The surface this binder covered is a shallow, mixed patch made of helices and the loops between them. Greasy side chains lie beside acidic and basic ones, and stretches of exposed loop backbone offer polar partners. It belongs to a nucleoside 2-deoxyribosyltransferase from Alphaproteobacteria, and the binder was a small helical protein. Every structure and every outcome described here was a model's prediction; none was measured in a laboratory.

Target sequence: MSKKPYYIYLSGPDVFTPNAIEHGRKLSDIVRTYGHCPLFPLDNEIVCKEDNLSREIFESNLAMIRKADLVVANLNEFRGHEPDSGTVWEIGYAAALNKIIIGYCDDHSPMAQRIMGEDNCFHDRDGWAIENFGLPLNLMLVHGCHSLVCGDLVSAMEFIKENL

Starting binder sequence: SELERLEQQKREVYAQAYQDYLDYFAKQLKAAKENEGGDEEELKAKRAAFRKELEELGKVNQARADELEAQMAEARQ

Co-folded model of the target and the binder:
Amino acid sequence: MSKKPYYIYLSGPDVFTPNAIEHGRKLSDIVRTYGHCPLFPLDNEIVCKEDNLSREIFESNLAMIRKADLVVANLNEFRGHEPDSGTVWEIGYAAALNKIIIGYCDDHSPMAQRIMGEDNCFHDRDGWAIENFGLPLNLMLVHGCHSLVCGDLVSAMEFIKENL
Amino acid sequence: SELERLEQQKREVYAQAYQDYLDYFAKQLKAAKENEGGDEEELKAKRAAFRKELEELGKVNQARADELEAQMAEARQ
Repeated sequence: MSKKPYYIYLSGPDVFTPNAIEHGRKLSDIVRTYGHCPLFPLDNEIVCKEDNLSREIFESNLAMIRKADLVVANLNEFRGHEPDSGTVWEIGYAAALNKIIIGYCDDHSPMAQRIMGEDNCFHDRDGWAIENFGLPLNLMLVHGCHSLVCGDLVSAMEFIKENL
Repeated sequence: SELERLEQQKREVYAQAYQDYLDYFAKQLKAAKENEGGDEEELKAKRAAFRKELEELGKVNQARADELEAQMAEARQ
């Protein structure tokens, strides 16, 4: 039996690139190449409920996540050593809705190596402890995702093709 | 330093791109509010125009970011 297309919400800081429309189109085209239906935040239509732009953007993104069959999240470092905080929040929301979540990031080194450049340094430059579970990200993110794929969106789509 | 100056200019380009993004959604919200009970094809046309405008601004911003990145790479040598 042929597989039915998925609606795939593309979570990540990709909307912050200088040409986010073109960037989002490239990501969406990758999803379409695998036979699925992309949901990218810049493609949503704002539903007028009130005169609060940030609220309307928030509600629009939530509506997309509720529509999605899958969430694919770009968990590369953004504004420091952590993924984009908005993306992390969206993963939590998607997890509560029992959505399948596939994260991707380029660097799967254990956190100490990724943050400090040494796999035996378990405190950051400000003295905070760094997790020592051999995971590349905070354990809530690693275990909140169905899978964390090493690579980019193509890598995540290959994982979906082979495993879902 | 030269690198610090270039880094600041790149941050300003990204700040402008973000403002363009916010302006785009502000136009979307305003158009939707003004079109309540109105012509859906007219609203669709406005949204398409706003999207095209954001894309054109994005091309300019991306070209500036790329040029700054090239200058930063040269400065690091």

Two binder helices shared the work. On helix 1, Tyr14 and Ala17 sat on target Pro18, Tyr18 on Phe16, and Tyr21 on Val15 and Leu42. Further along, Phe25 and Leu29 filled a greasy stretch that included Ile46 and Leu53, while Lys33 paired with Asp51. On helix 2, Arg47 met Glu45, Arg51 met Asp43, Glu55 met Arg25, and Asn61 and Gln62 lay against Pro18. At each step below, variants were compared with the parent sequence, meaning the best design so far.

The first variant carried two mutations on helix 2, asparagine 61 to phenylalanine and glutamine 62 to methionine. The binder with this pair was predicted to be a far weaker hit than the parent sequence, which was kept. Both original side chains touched target Pro18, and Gln62 also reached Asn19. The mutations traded polar groups for greasy ones at an exposed loop, which may have suited it poorly. The model gave no trustworthy placement for the new side chains, so the cause stayed open.

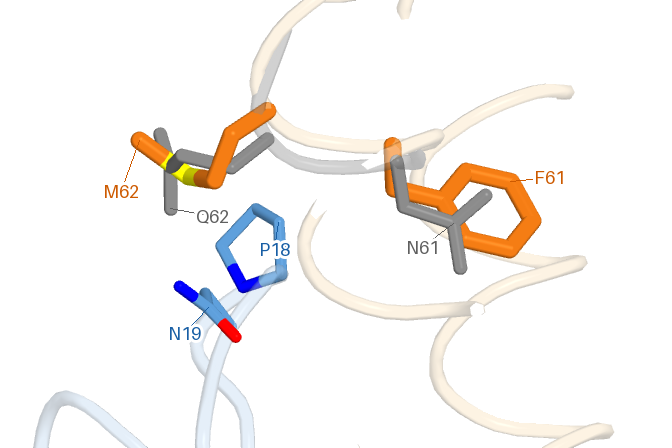
Asparagine 61 to phenylalanine and glutamine 62 to methionine near target Pro18 and Asn19, with old side chains gray, new ones orange and target residues blue. Each close-up shows one of several predicted models, with close polar atoms joined by dashes; the discussion ignores those that don't recur across predictions.

The second variant combined tyrosine 21 to tryptophan, tyrosine 24 to phenylalanine and glycine 58 to asparagine. Per the model, the set appeared to compromise binding, and the parent sequence stayed. Tyr21 had rested on Val15 and Leu42, Tyr24 had hydrogen-bonded through its side chain to the backbone of Leu42, and Gly58 had skimmed Pro18 and Asn19. Phenylalanine has no hydroxyl, so that hydrogen bond could not survive, a likely but unproven part of the loss.

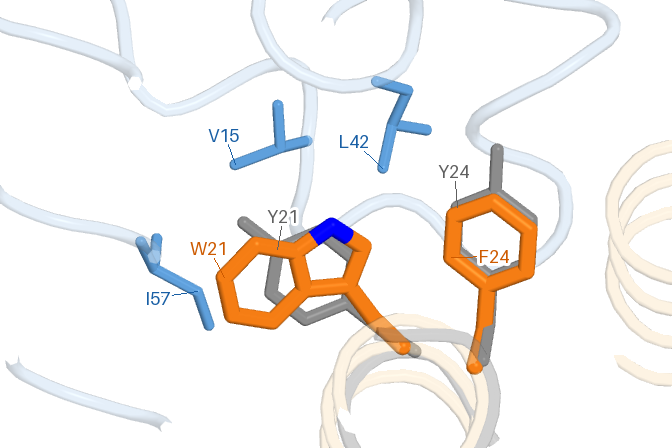
Tyrosine 21 to tryptophan and tyrosine 24 to phenylalanine, laid onto the earlier design's pose, near target Val15, Leu42 and Ile57.

The third variant joined leucine 29 to lysine, on helix 1, with glutamine 62 to tyrosine, on helix 2. Its predicted annotation was strongly affinity-reducing, so the parent sequence stood. Leu29 had nestled among Ile46, Cys48, Leu53 and Glu56. A charged lysine probably fitted that largely greasy setting badly, though the tyrosine changed at the same time and the new contacts could not be read with confidence.

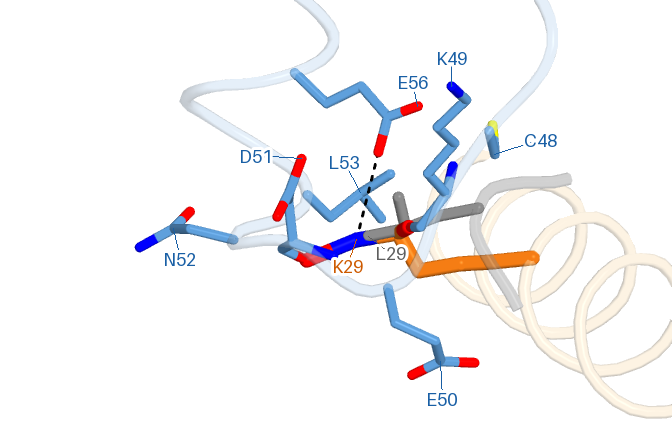
Leucine 29 to lysine beside target residues including Cys48, Asp51, Leu53 and Glu56.

The fourth variant made a single mutation, tyrosine 21 to valine. On this prediction, it would make binding stronger, and it became the new parent sequence. The tyrosine had packed against Val15 and Leu42, whereas the smaller valine only grazed them. Elsewhere, binder Ala65 gained a contact with Pro18. Perhaps the bulky ring had been a poor fit, and a smaller side chain let the helices settle better.

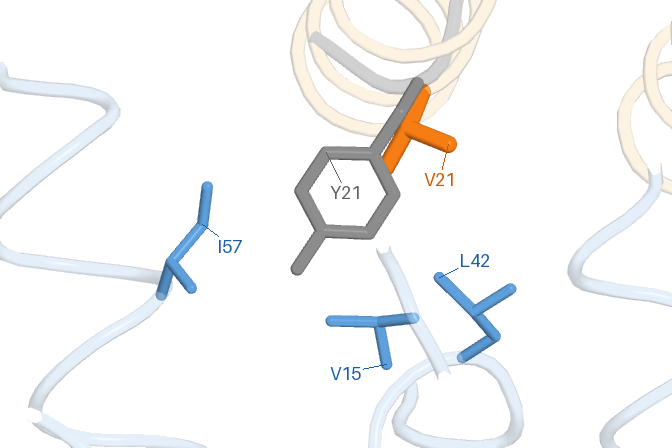
Tyrosine 21 to valine near target Val15, Leu42 and Ile57.

The fifth variant changed three helix 2 positions: arginine 51 to glutamine, glutamate 55 to arginine and asparagine 61 to lysine. Predicted affinity went down, and the parent sequence was retained. Arg51 had packed on Ile21, bonded to the backbone of Leu42 and formed a salt bridge with Asp43; glutamine only brushed all three. Arginine 55 kept Ile21 but now carried the same charge as target Arg25, its former salt-bridge partner. Lysine 61 lost Pro18. Lost charge pairing is a reasonable explanation, shared among the mutations.

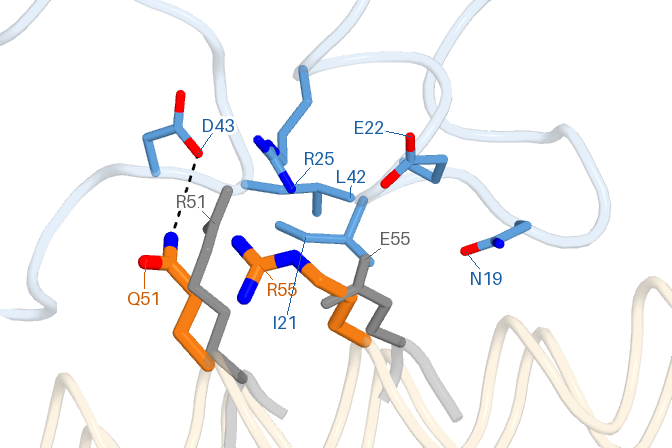
Glutamate 55 to arginine and arginine 51 to glutamine near target Ile21, Arg25, Leu42 and Asp43.

The sixth variant placed three mutations along helix 1: tyrosine 14 to phenylalanine, alanine 26 to valine and lysine 33 to serine. The binder with this set was predicted to be a weaker hit than the parent sequence, which stayed in place. Phenylalanine still covered Pro18, and valine 26, like alanine, merely grazed Leu53. The clearest change was at position 33, where the short, uncharged serine lost both Cys48 and the salt bridge with Asp51. Ala65 also lost Pro18, so serine cannot be blamed alone.

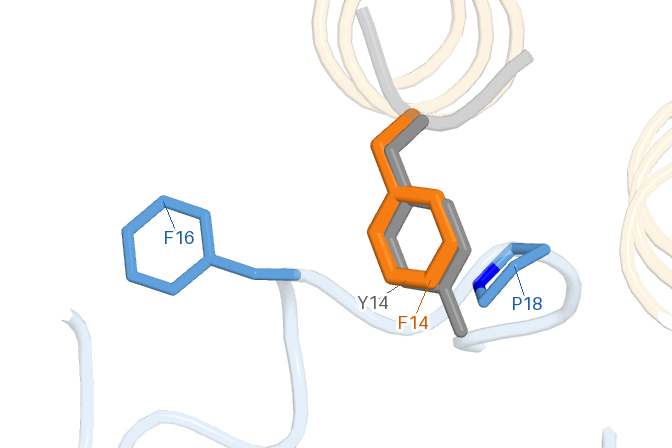
Tyrosine 14 to phenylalanine against target Phe16 and Pro18.

The seventh variant neutralized two charges on helix 2, arginine 47 to glutamine and glutamate 55 to glutamine. Per the model, the pair appeared to be roughly neutral, and the parent sequence was not replaced. Arg47 lost its salt bridge with Glu45 and its hydrogen bond to the backbone of Ile46. Glutamine 55 kept Ile21 but gave up the salt bridge with Arg25, while also removing a negative charge from the neighborhood of target Glu22. That relief, and new contacts from Leu29, Ala32 and Lys33, may have offset the losses.

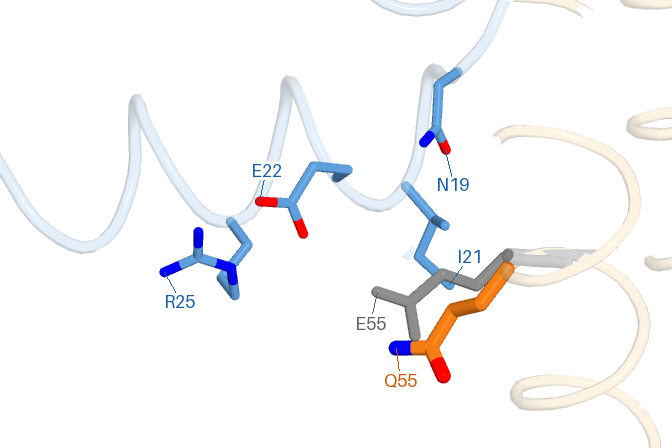
Glutamate 55 to glutamine near target Asn19, Ile21, Glu22 and Arg25.

The eighth variant put tyrosine at two basic positions, lysine 33 to tyrosine on helix 1 and arginine 51 to tyrosine on helix 2. Its predicted annotation was affinity-reducing, and the parent sequence was kept. Tyrosine 33 lost Cys48 and Asp51 and only skimmed Lys49. Tyrosine 51 still lay on Ile21 but lost the backbone of Leu42 and the charge of Asp43. An aromatic ring can replace greasy contact, but not a salt bridge, which probably mattered here.

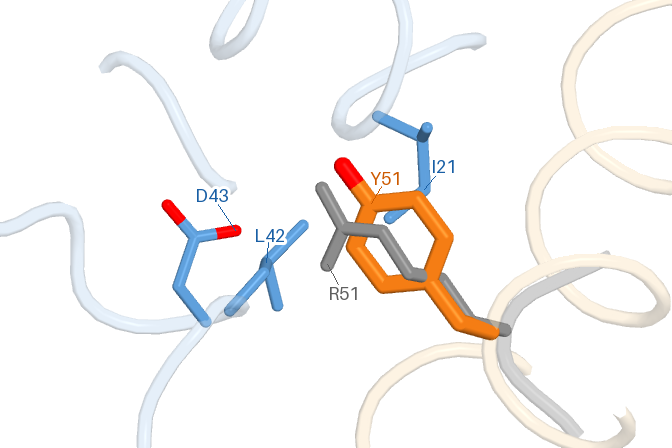
Arginine 51 to tyrosine near target Ile21, Leu42 and Asp43.

The ninth variant paired tyrosine 18 to threonine with aspartate 23 to asparagine, both on helix 1. On this prediction, the pair would make binding stronger, and it was carried forward as the new parent sequence. Threonine reduced the packing on Phe16 to a light touch, and position 23 had no steady target contact before or after. Meanwhile, the side chain of unmutated Gln28 gained hydrogen bonds to the backbones of Asn44 and Ile46. Those bonds may account for the gain, but not which mutation brought it.

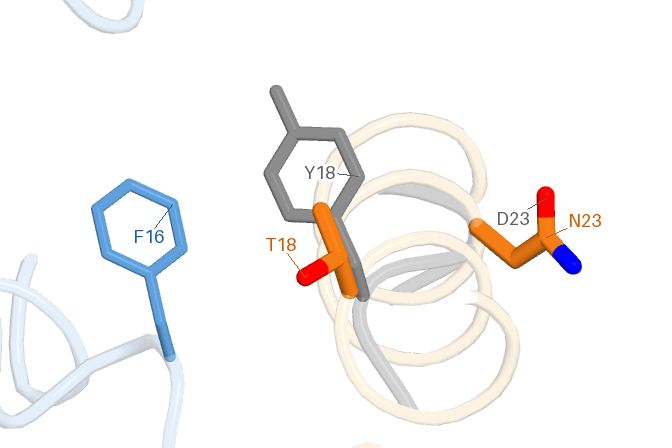
Tyrosine 18 to threonine and aspartate 23 to asparagine near target Phe16.

The tenth variant altered phenylalanine 25 to methionine, glutamine 28 to leucine and leucine 29 to isoleucine. Predicted affinity went down by a large margin, leaving the parent sequence unchanged. Methionine kept Ile57 but lost Leu42 and Ile46. Leucine 28 could not make the side-chain hydrogen bonds to Asn44 and Ile46, and isoleucine 29 no longer reached Ile46, Cys48 or Asp51. Greasy packing and polar bonding thinned together, so the damage cannot be divided up.

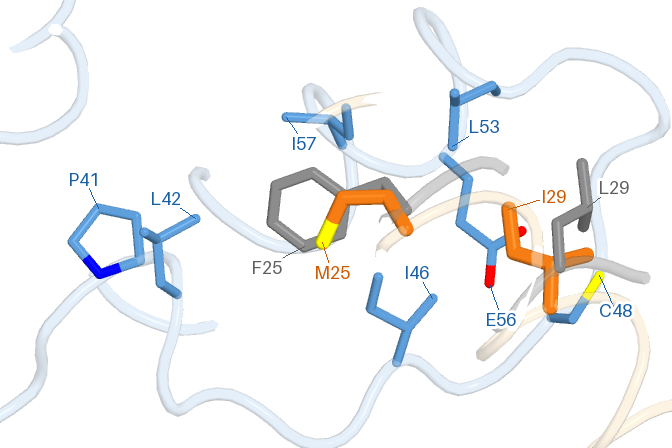
Leucine 29 to isoleucine and phenylalanine 25 to methionine near target Leu42, Ile46, Leu53 and Ile57.

The eleventh variant brought together phenylalanine 25 to methionine, glycine 58 to serine and asparagine 61 to phenylalanine. The binder with these mutations was predicted to be a far weaker hit than the parent sequence, which remained. Phe25 had touched Leu42, Ile46 and Ile57, Gly58 had skimmed Pro18 and Asn19, and Asn61 had rested on Pro18. The loss of an aromatic ring at 25 may have contributed, but the new placements were too uncertain to show it.

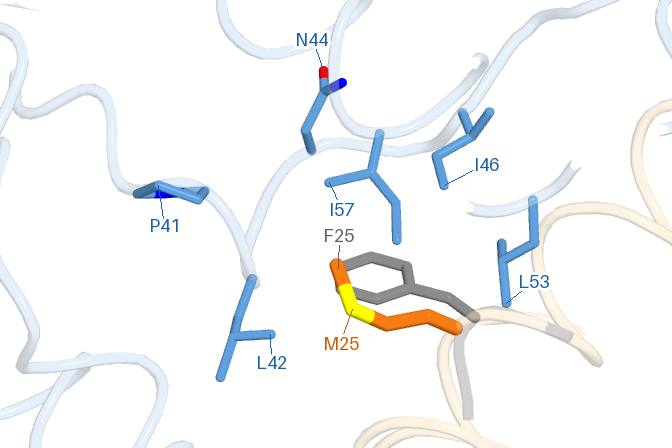
Phenylalanine 25 to methionine near target Leu42, Ile46 and Ile57.

The twelfth variant held alanine 32 to valine, arginine 51 to tyrosine and glycine 58 to proline. Per the model, the set appeared to compromise binding severely, and the parent sequence stood. Ala32 had sat on Val47, and Arg51 had held Ile21, Leu42 and Asp43. Proline often disrupts a helix, and position 58 lies within helix 2, so the helix itself may have suffered. No reliable pose confirmed this.

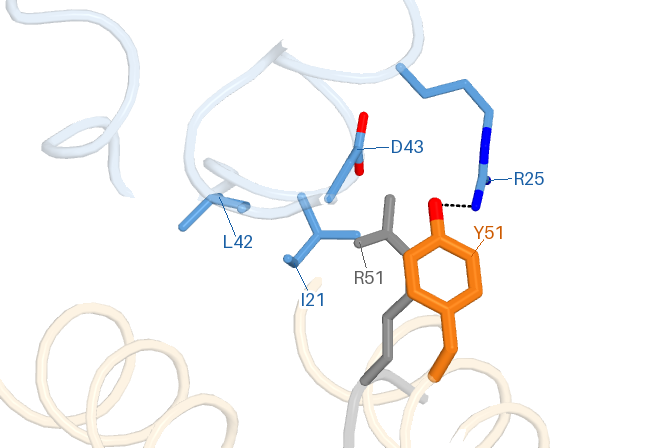
Arginine 51 to tyrosine near target Ile21, Arg25, Leu42 and Asp43.

The thirteenth variant comprised leucine 29 to valine, leucine 54 to asparagine and asparagine 61 to glycine. Its predicted annotation was strongly affinity-reducing, and the parent sequence was retained. Leu29 had packed on Ile46, Cys48, Asp51 and Leu53, Leu54 on Ile21, and Asn61 on Pro18. Each replacement gave up size or greasy character, which probably weakened packing, although the resulting contacts were not resolved.

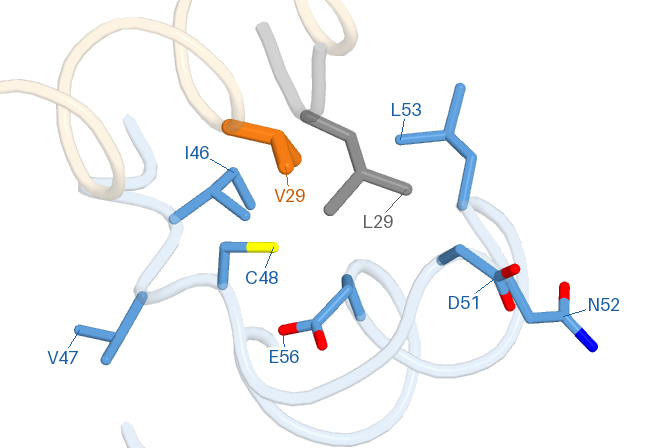
Leucine 29 to valine near target Ile46, Cys48, Asp51 and Leu53.

The fourteenth variant merged leucine 22 to isoleucine, glutamate 36 to proline and alanine 65 to valine. On this prediction, the trio would make binding stronger, and it became the new parent sequence. Isoleucine 22 grazed Leu53 just as leucine had, and position 36, in the loop between the helices, had no steady target contact either way. Valine 65 still lay on Pro18, with a somewhat larger greasy surface. Arg47 also regained its salt bridge with Glu45. The contacts do not say which mutation helped.

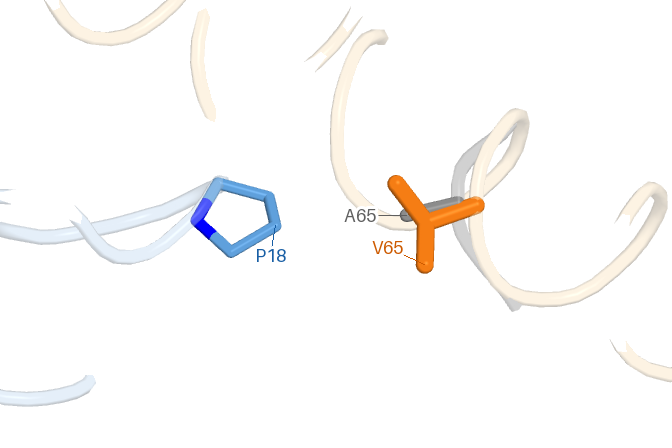
Alanine 65 to valine against target Pro18.

The fifteenth variant tested one mutation, isoleucine 22 to tyrosine. Predicted affinity stayed about the same, so the parent sequence was not replaced. Isoleucine had barely reached Leu53; tyrosine touched Phe16, Leu53 and Ile57, but only lightly. Added size at this edge seemingly bought no firm packing.

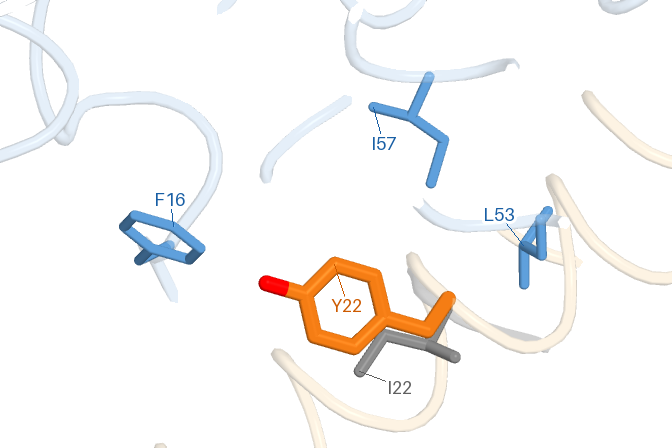
Isoleucine 22 to tyrosine near target Phe16, Leu53 and Ile57.

The sixteenth variant had tyrosine 24 to glutamine, phenylalanine 25 to glycine and leucine 54 to glycine. The binder with all three was predicted to be a far weaker hit than the parent sequence, which was kept. Tyr24 had bonded to the backbone of Leu42, Phe25 had covered Leu42, Ile46 and Ile57, and Leu54 had met Ile21. Glycine has no side chain to pack, so two greasy anchors were removed at once, a probable cause even without a dependable pose.

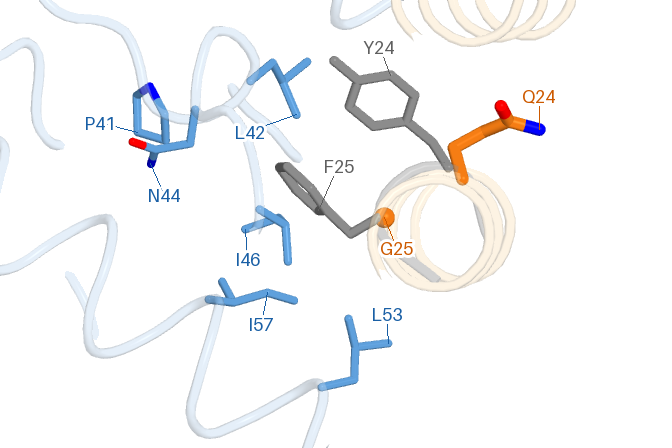
Phenylalanine 25 to glycine and tyrosine 24 to glutamine, laid onto the earlier design's pose, near target Leu42, Ile46 and Ile57.

The seventeenth variant made one mutation, glycine 58 to glutamine. Per the model, it appeared to compromise binding badly, and the parent sequence stayed. Glycine had only skimmed Pro18 and Asn19, while glutamine packed on Pro18, Asn19, Ala20 and Ile21 and hydrogen-bonded to the backbones of the last two. Yet Thr18 lost Phe16, Tyr24 lost its bond to Leu42, and Lys33 lost packing on Asp51. The larger side chain may have gained local contacts by disturbing the rest of the interface.

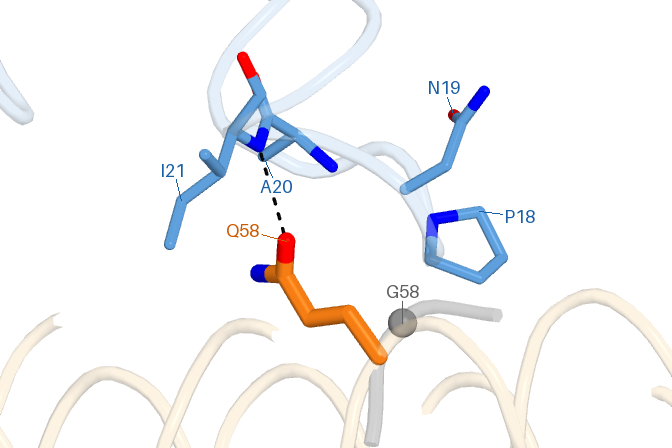
Glycine 58 to glutamine near target Pro18, Asn19, Ala20 and Ile21.

The eighteenth variant coupled phenylalanine 25 to leucine with lysine 59 to threonine. Its predicted annotation was affinity-reducing, and the parent sequence held. Leucine kept Ile46 and Ile57 but lost Leu42, while position 59 grazed Asn19 before and after. Tyr24 lost its bond to the backbone of Leu42, and Gln28 its bond to Asn44. Leucine lacks the aromatic ring, which may be why the neighborhood loosened, but the threonine was not tested separately.

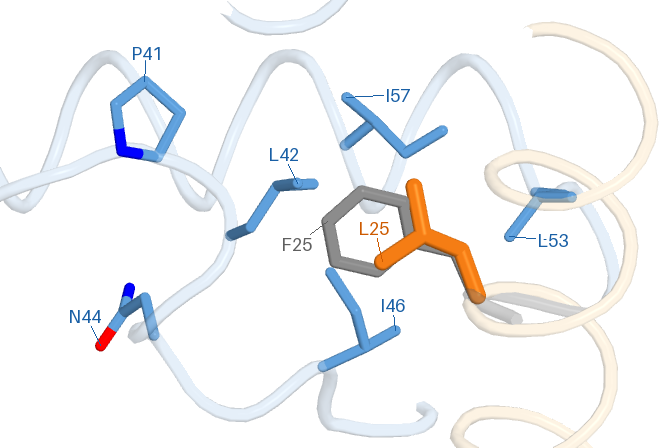
Phenylalanine 25 to leucine near target Leu42, Ile46 and Ile57.

The best design was therefore the one that took on isoleucine 22, proline 36 and valine 65, on top of valine 21, threonine 18 and asparagine 23. It was predicted to bind far more strongly than the starting binder.

Best binder sequence: SELERLEQQKREVYAQATQDVINYFAKQLKAAKENPGGDEEELKAKRAAFRKELEELGKVNQARVDELEAQMAEARQ

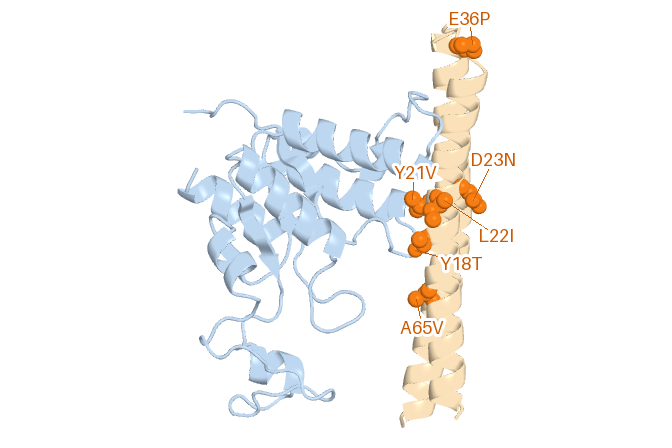
The whole final complex, with the target pale blue, the binder pale orange and the side chains that differ from the start shown as orange spheres.

What did this target want from a binder, as far as the predictions go? At the greasy center, they favored phenylalanine at 25 and leucine at 29: every replacement tried there fell in a weaker variant, though never alone. Leucine 54, against Ile21, followed the same pattern. Around that center, they favored side chains that pair with charge or exposed backbone: Lys33 with Asp51, Arg51 with Asp43 and Leu42, Tyr24 with Leu42, and Gln28 with Asn44 and Ile46. These too were changed only in company. The charges of Arg47 and Glu55 looked less critical, since neutralizing both cost little, but reversing the charge at 55 appeared in a weaker variant.

Near Pro18, the predictions favored keeping Asn61 and Gln62, and a small greasy residue at 65 was compatible with the best design. Bulk was not a virtue in itself. Valine beat tyrosine at 21, the smaller threonine at 18 came with a gain, and tyrosine at 22 added nothing. Glycine 58 is best left alone: glutamine by itself was strongly unfavorable despite its new contacts. A new contact is worth having only if the rest of the interface stays in place.